Replacements in a minibinder against a putative Bdellovibrio ferredoxin

A phenylalanine is the lone aromatic residue at this site on a putative ferredoxin from Bdellovibrio, where helices lie beside a short strand. All structures and binding effects described here come from computation, not measurement.

Target sequence: MRTNPLQDSDTAKGINFCFTTYRVCLETLNHVQEQGMRFAQTELASLLQLCADTCDLHARMEMVEADFASQAAELCFQICARTTLECEKFPEDPIVLKCADICRKCAEHCRGMAGMTVRVKSSQMSAARF

Starting minibinder: MNSSDFSEEFRKKLLRYIFLAVLAYLGEEFNAEEWLEELSERLGRPLTKKEKKLIRKVVERLNNGEEIDTSREGFKEFLEEAIND

A model of the two together, with the target as the first chain:
Amino acid sequence: MRTNPLQDSDTAKGINFCFTTYRVCLETLNHVQEQGMRFAQTELASLLQLCADTCDLHARMEMVEADFASQAAELCFQICARTTLECEKFPEDPIVLKCADICRKCAEHCRGMAGMTVRVKSSQMSAARF
Amino acid sequence: MNSSDFSEEFRKKLLRYIFLAVLAYLGEEFNAEEWLEELSERLGRPLTKKEKKLIRKVVERLNNGEEIDTSREGFKEFLEEAIND
């Protein structure tokens, strides 16, 4: 493990994780689209596209230490978690299931980078906090 | 209820599902019937009466606005509190 901030291996691993997730989401999206009607009644294609876009954005923001990186991390773990849940509905498809595992790990990474305790509240209480 | 009432497989799959659902739908209200169906599918079997009761309690506590530390330990503590409640 490197302790030099400019060579921080945990940060570099996190960025690499997000780019790997980006790539896998796009590869999985291509697979899903090739399957035709099999996934047509699901949110899988749109979630894979959204997950790929969000992982790419978050990784790029981390590379430049952007001001909104923690908000991007929060969006990223939410979308990765939704994508994981949707992928896991198809355990018979090994490509989709592998994508689920990668998205889950990315969600864990992005949650850690957001550095926060999440407060779970009813939608009524959550809305009032704005 | 106590932790000996639940298999290791059930506890692990429920904990994993709590993690994913809370992150996926942060700030939203959860539907216990959806969770019952999902956990039964993930386990590949019908849920026991005690498993259903625990899942409903977990959803109830989440919907009541409990604060959860999103660390792995935080989700484990939440689940243990629901089991022992």

The binder's first helix lies against that phenylalanine, F77, and target A81, T84 and L85. Each trial modifies the parent sequence, the best design so far. Below, residues numbered up to 70 are the binder's, and higher ones are the target's.

Trial 1. Does A24Y/E66V compromise recognition of the target? First-helix A24 rests against target A81 and R82, its backbone hydrogen-bonding to R82, while loop residue E66 grazes V120. Prediction: Yes, severely. No reliable pose emerges, possibly because tyrosine cannot fit where alanine sits.

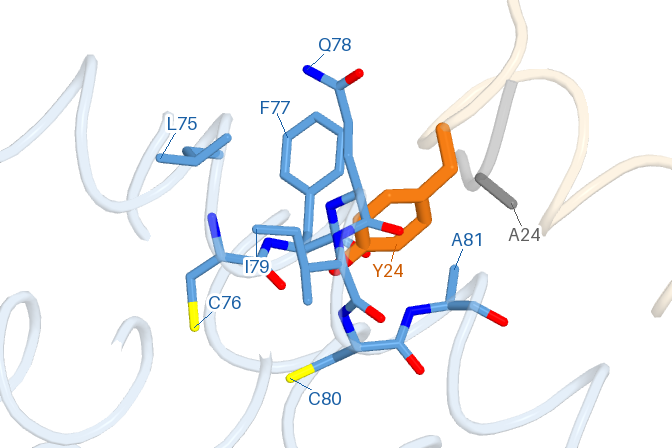
A24Y is overlaid on the parent's pose near target F77, Q78 and A81, with the old side chain gray, the new one orange and target residues blue. In every panel, a dashed line is a polar contact in that particular model; the text follows the consensus of the predictions, so the two can differ.

Trial 2. What would you expect L23I/L26E to do to binding strength? First-helix L23 contacts target F77 and R111, and loop residue L26 contacts F77, Q78 and V118. Prediction: Probably weaken it greatly. The binder cannot be placed with confidence. Reshaping one leucine and charging the other position may spoil the nonpolar packing around F77.

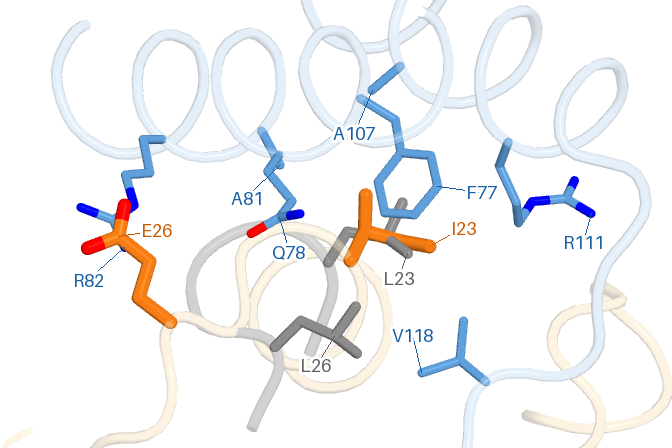
L23I/L26E is overlaid on the parent's pose near target F77, R111 and V118.

Trial 3. What does L20F/L26P/D69E do to predicted affinity? First-helix L20 lies against target A81, T84 and L85, L26 meets F77, Q78 and V118, and strand residue D69 brushes T117. Prediction: Lowers it sharply. With no dependable pose, ring bulk and proline's backbone restriction are only suspects.

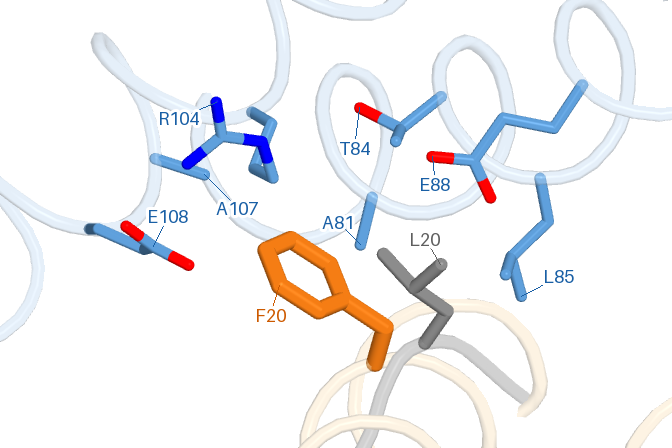
L20F is shown with target A81, T84 and L85.

Trial 4. A colleague expects S40A/E41I to bind more poorly than the parent sequence; do you agree? Neither second-helix position touches the target steadily. Prediction: No, it binds more strongly, and both replacements are carried forward. The new residues also lack steady contacts, but binder R42 gains a hydrogen bond to the backbone of target L85. The benefit may be indirect, perhaps through alanine's preference for helices.

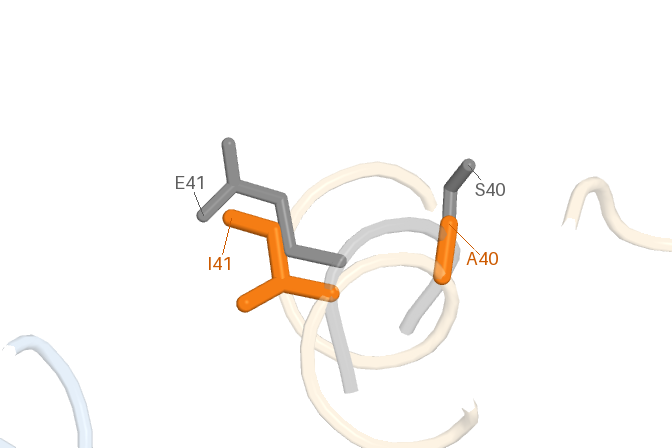
S40A/E41I is shown, with no target residue near enough to draw.

Trial 5. Does F19Y/G65L/T70D bring stronger predicted binding? First-helix F19 contacts target E108, and loop residue G65 skims R119 through S122. Loop residue T70 touches R111 and V118 and hydrogen-bonds with R111 and M116. Prediction: Yes, and this becomes the parent sequence. Y19 still meets E108, L65 grazes K121, and D70 forms a salt bridge with R111. Binder E38 also pairs with target K89, and R42 settles against E88. The new charge pairs plausibly help, though no replacement is tested alone.

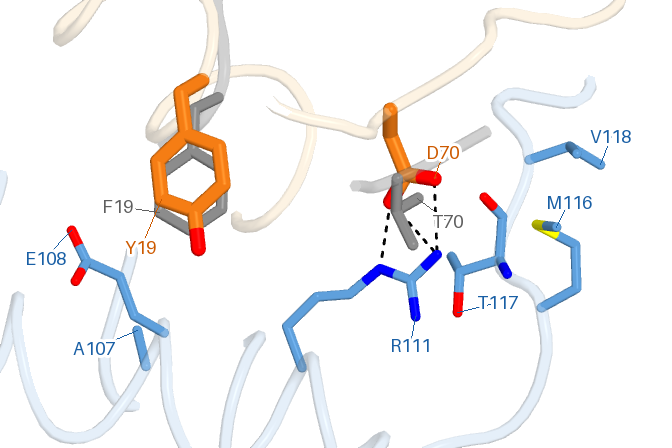
F19Y/T70D is shown with target E108, R111 and M116.

Trial 6. With Y25E/E28F, should the binder become less sticky? First-helix Y25 leans on target R82, with which loop residue E28 forms a salt bridge. Prediction: Yes, less sticky. E25 takes over the bridge, while F28 hardly reaches V120. Relocating the charge apparently fails to repay the lost aromatic packing.

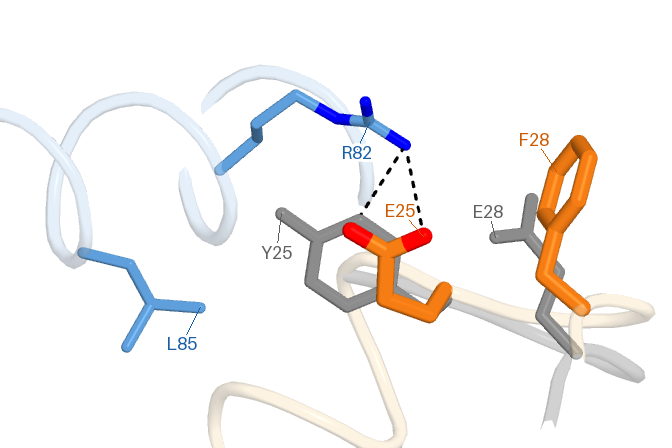
Y25E/E28F is shown with target R82 and L85.

Trial 7. Does L20F/E66Q/E67Q compromise recognition? L20 contacts target A81, T84 and L85, E66 shares a backbone hydrogen bond with V120, and strand residue E67 touches V118. Prediction: Yes, recognition suffers. F20 additionally reaches R104 and A107, but binder Y19 leaves E108 and both glutamines make only glancing contacts. Either crowding or a loosened strand could be responsible.

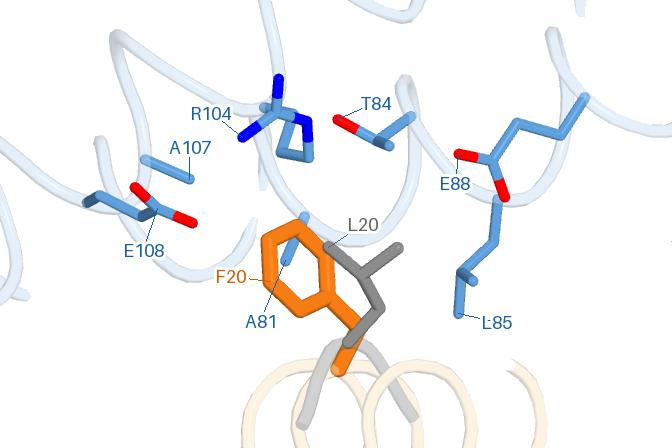
L20F is shown with target L85, R104 and A107.

Trial 8. How would you expect Y19E/D70Y to affect binding? Y19 rests on target E108, and D70 pairs with R111. Prediction: Probably weaken it. E19 has no lasting contact, perhaps being repelled by E108. Y70 lies against M116, T117 and R119 and makes backbone hydrogen bonds, but these seemingly cannot offset the lost salt bridge and Y19 packing.

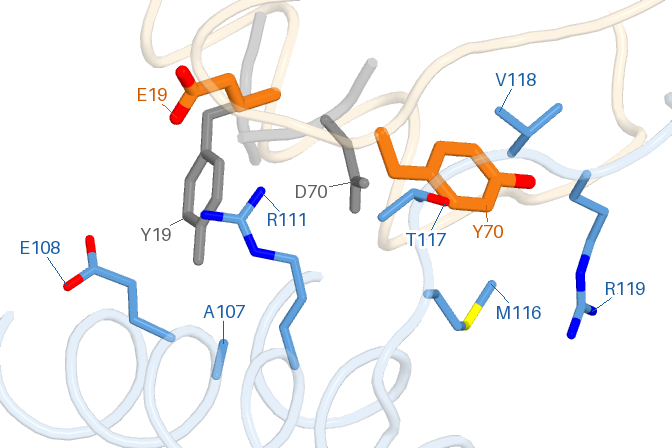
Y19E/D70Y is shown with target E108, R111 and T117.

Trial 9. What does E29D/N63I/I68V do to modelled affinity? Loop residue E29 and third-helix N63 brush target K121, and strand residue I68 brushes V118. Prediction: Lowers it greatly. No trustworthy pose results, which such faint contacts do not explain.

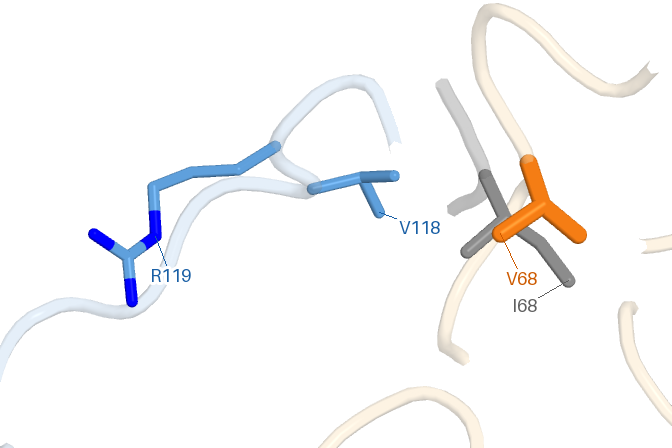
I68V is shown with target V118 and R119.

Trial 10. Is R42E/D70E a poorer binder, as a colleague expects? Second-helix R42 forms a salt bridge with target E88 and hydrogen-bonds to the L85 backbone, while D70 pairs with R111. Prediction: Yes, far poorer. The binder finds no convincing placement. Reversing the charge beside E88 seems the likeliest cause, although the longer acid at position 70 may contribute.

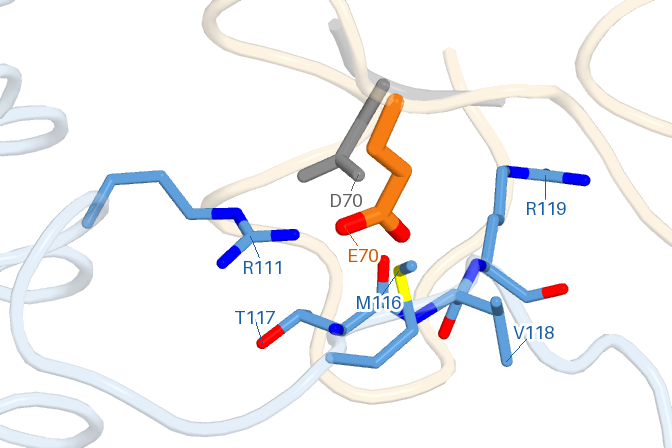
D70E is overlaid on the parent's pose near target R111 and R119.

Trial 11. Does R16T/Y25F strengthen computed binding? First-helix R16 pairs with target E88 but also presses against positively charged R104, and Y25 contacts R82. Prediction: Yes, and both replacements join the parent sequence. T16 only grazes R104, while F25 covers R82 and L85. Binder L26 reaches R119, and E66 and I68 gain backbone hydrogen bonds with K121 and R119, respectively. Reduced repulsion, broader packing and strand pairing may all contribute.

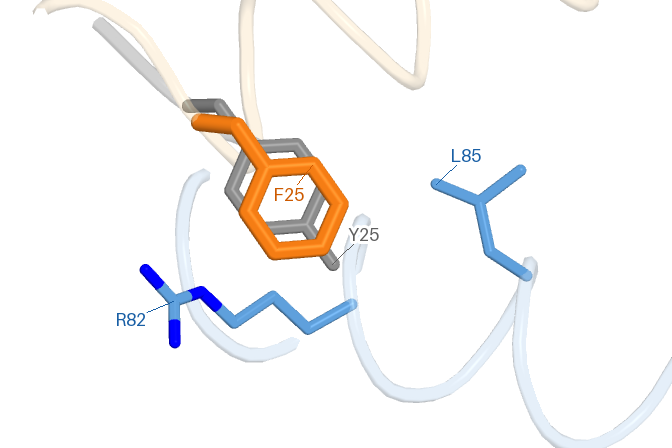
Y25F is shown with target R82 and L85.

Trial 12. Would you expect L20F/L36I to make the binder less sticky? L20 sits on target A81, T84 and L85, whereas second-helix L36 has no steady contact. Prediction: Yes, much less sticky. F20 trades T84 for R104, and I36 stays off the interface. Backbone bonds to target T117, R119 and K121 disappear, suggesting that the changes unseat the binder's strand.

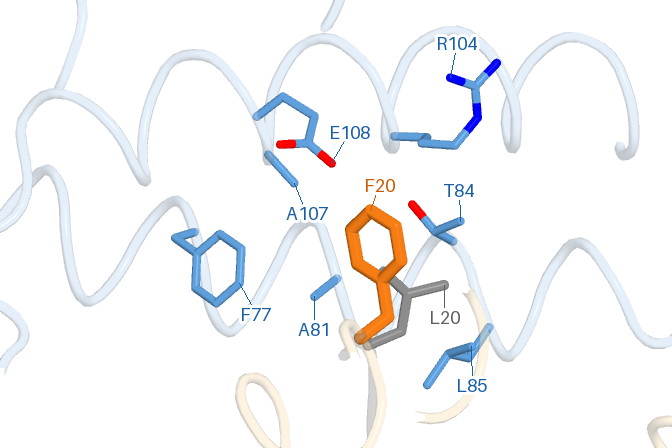
L20F is shown with target A81, L85 and R104.

Trial 13. Does L20F/T48S/D69E compromise recognition? L20 occupies the same patch, loop residue T48 has no regular target partner, and D69 now contacts target V118. Prediction: Yes, badly. F20 extends to R104, A107 and E108, possibly displacing binder Y19, which loses E108. Neither S48 nor E69 holds a contact, and the backbone bond to K121 is lost.

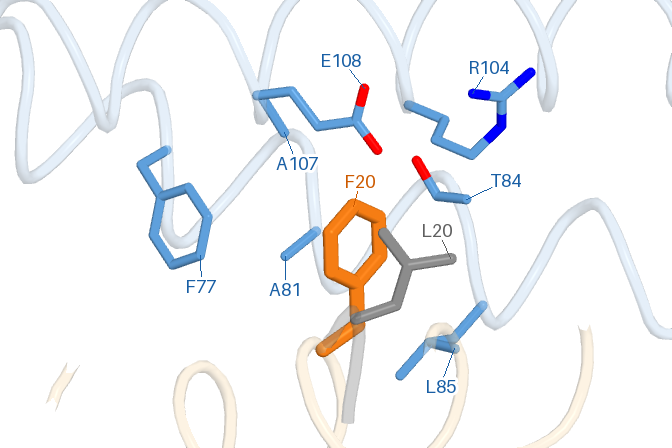
L20F is shown with target R104, A107 and E108.

Trial 14. What would you expect of binding with L20F/L23F/L26P? L20 covers target A81, T84 and L85, L23 meets F77 and R111, and L26 now lies against R119 and K121. Prediction: Probably much weaker. F20 adds R104 and A107, and F23 adds M116 and V118, but P26 only skims Q78 and R119. The salt bridge to R82 and backbone bonds to T117 and R119 vanish, so the added bulk or proline may distort the fit.

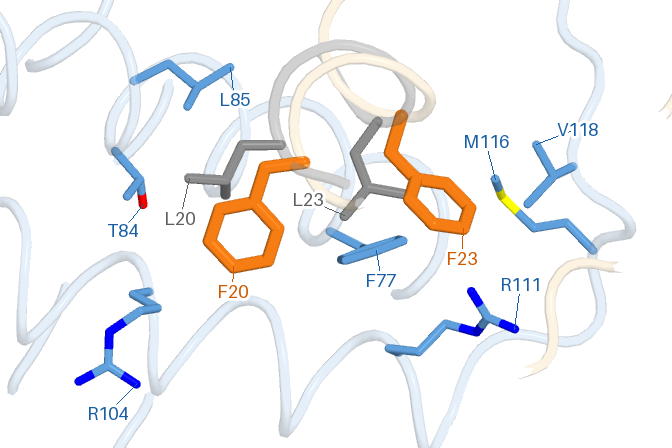
L20F/L23F is shown with target F77, L85 and M116.

Trial 15. What does A24G/L26Q do to predicted affinity? A24 nestles against target A81 and R82, and L26 against R119 and K121. Prediction: Lowers it steeply. G24 makes only faint contacts, while Q26 touches V118 and hydrogen-bonds to the T117 and R119 backbone. The binder shifts and loses its salt bridges to R82 and K89, perhaps because alanine's methyl group no longer seats the helix.

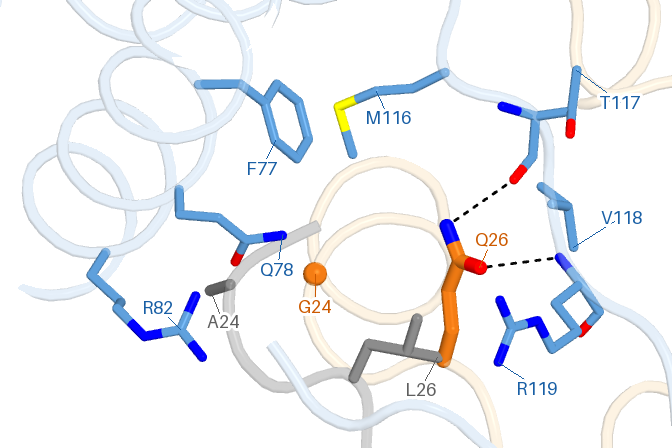
A24G/L26Q is shown with target R82, T117 and R119.

Trial 16. A colleague predicts poorer binding for L23F/A24G/N63D; what is your opinion? L23 contacts target F77 and R111, A24 contacts A81 and R82, and N63 grazes K121. Prediction: Binding is indeed far poorer. No reliable pose is found. Enlarging one helix residue while shrinking its neighbor may ruin the match of surfaces.

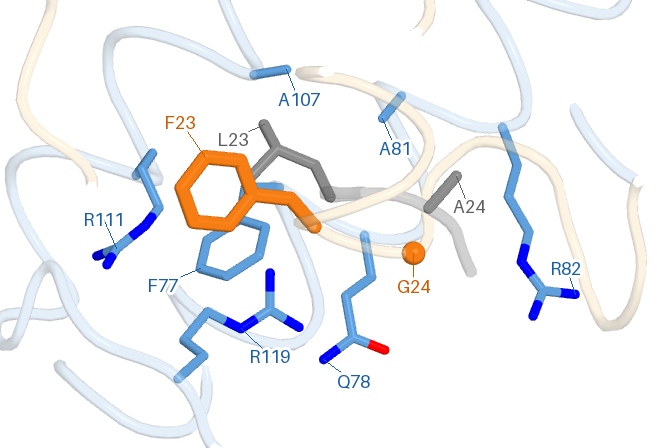
L23F/A24G is overlaid on the parent's pose near target F77, A81 and R111.

Trial 17. Does L20F/L65G bring stronger modelled binding? L20 rests on target A81, T84 and L85, and L65 brushes K121. Prediction: No, binding weakens greatly. F20 adds R104 and G65 grazes S122, while binder Y19, A24 and L26 lose packing against E108, R82 and R119, respectively. The ring may again be disturbing its neighbors, though glycine could also loosen the loop.

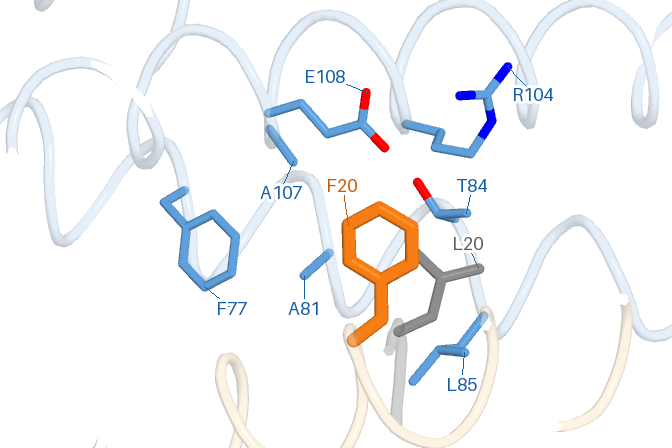
L20F is shown with target T84, L85 and R104.

Trial 18. Should L20F/D69E leave the binder less sticky? L20 touches target A81, T84 and L85, and D69 touches V118. Prediction: Yes, far less sticky. F20 exchanges T84 for R104, E69 loses steady contact, and Y19's packing and the backbone bond to R119 disappear. Setbacks with such varied partners implicate L20F, although it is never tested alone.

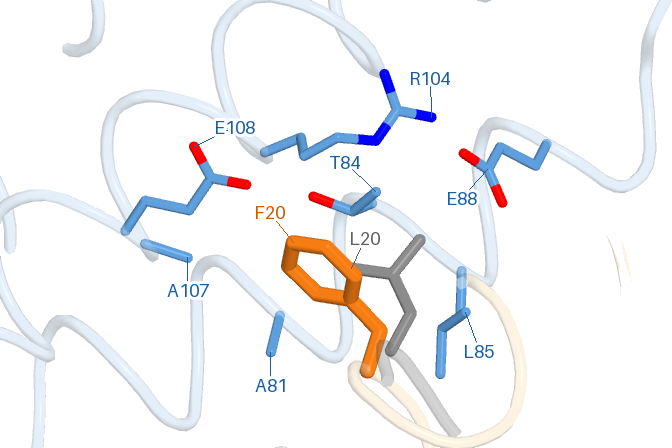
L20F is shown with target A81, T84 and R104.

Trial 19. Does L23F/T48S/N63D compromise recognition? L23 lies against target F77 and R111, T48 has no steady contact, and N63 skims K121. Prediction: Yes, severely. F23 also reaches M116 and V118, while S48 and D63 add no contacts. The pose moves and backbone bonds to T117, R119 and K121 break, suggesting that the ring wedges the strands apart.

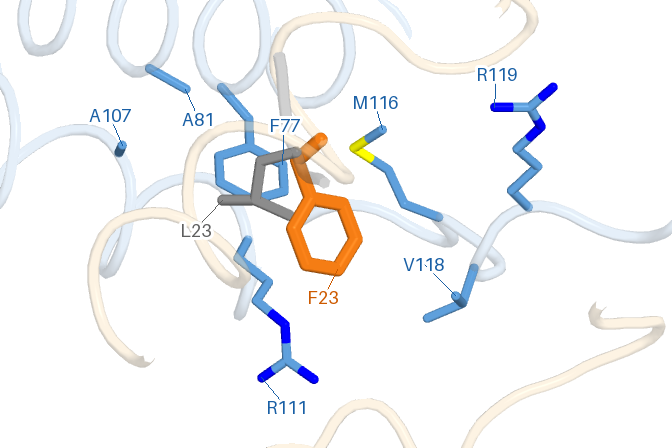
L23F is shown with target F77, M116 and V118.

The best design overall comes from trial 11. It carries R16T/F19Y/Y25F/S40A/E41I/G65L/T70D and is predicted to be far better than the start, with a confidently modelled interface.

Final sequence: MNSSDFSEEFRKKLLTYIYLAVLAFLGEEFNAEEWLEELAIRLGRPLTKKEKKLIRKVVERLNNLEEIDDSREGFKEFLEEAIND

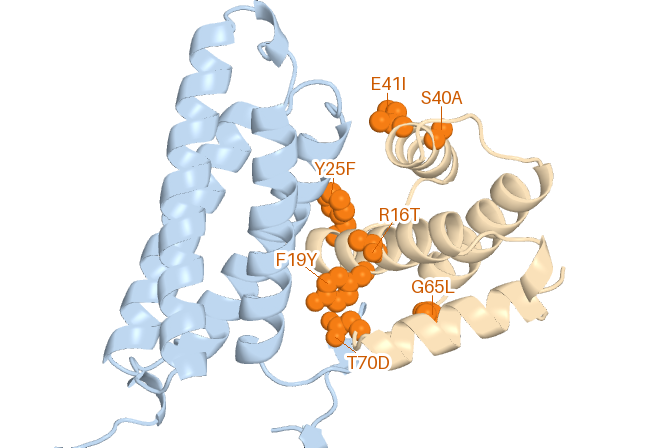
The final complex is shown with the target pale blue, the binder pale orange and side chains that differ from the start as orange spheres.

The predictions favor a closely fitted first helix: leucine at binder position 20 against target A81, T84 and L85, leucine at 23 against F77 and R111, and alanine at 24 against A81 and R82. Around these they favor aromatic rings at 19 and 25, leucine at 26, and a small neutral residue at 16 near target R104. They also favor complementary charges, with binder E28 facing R82, E38 facing K89, R42 facing E88, and D70 facing R111 and R119, along with backbone pairing from binder 66, 68 and 70 to target K121, R119 and T117.

Because replacements come in groups, each individual preference is an inference. The predictions disfavor designs with phenylalanine at 20 or 23, glycine or tyrosine at 24, proline or a polar residue at 26, or glutamate at 19, 25 or 42. Extra side-chain contacts are not favored when they come at the cost of the backbone pairing.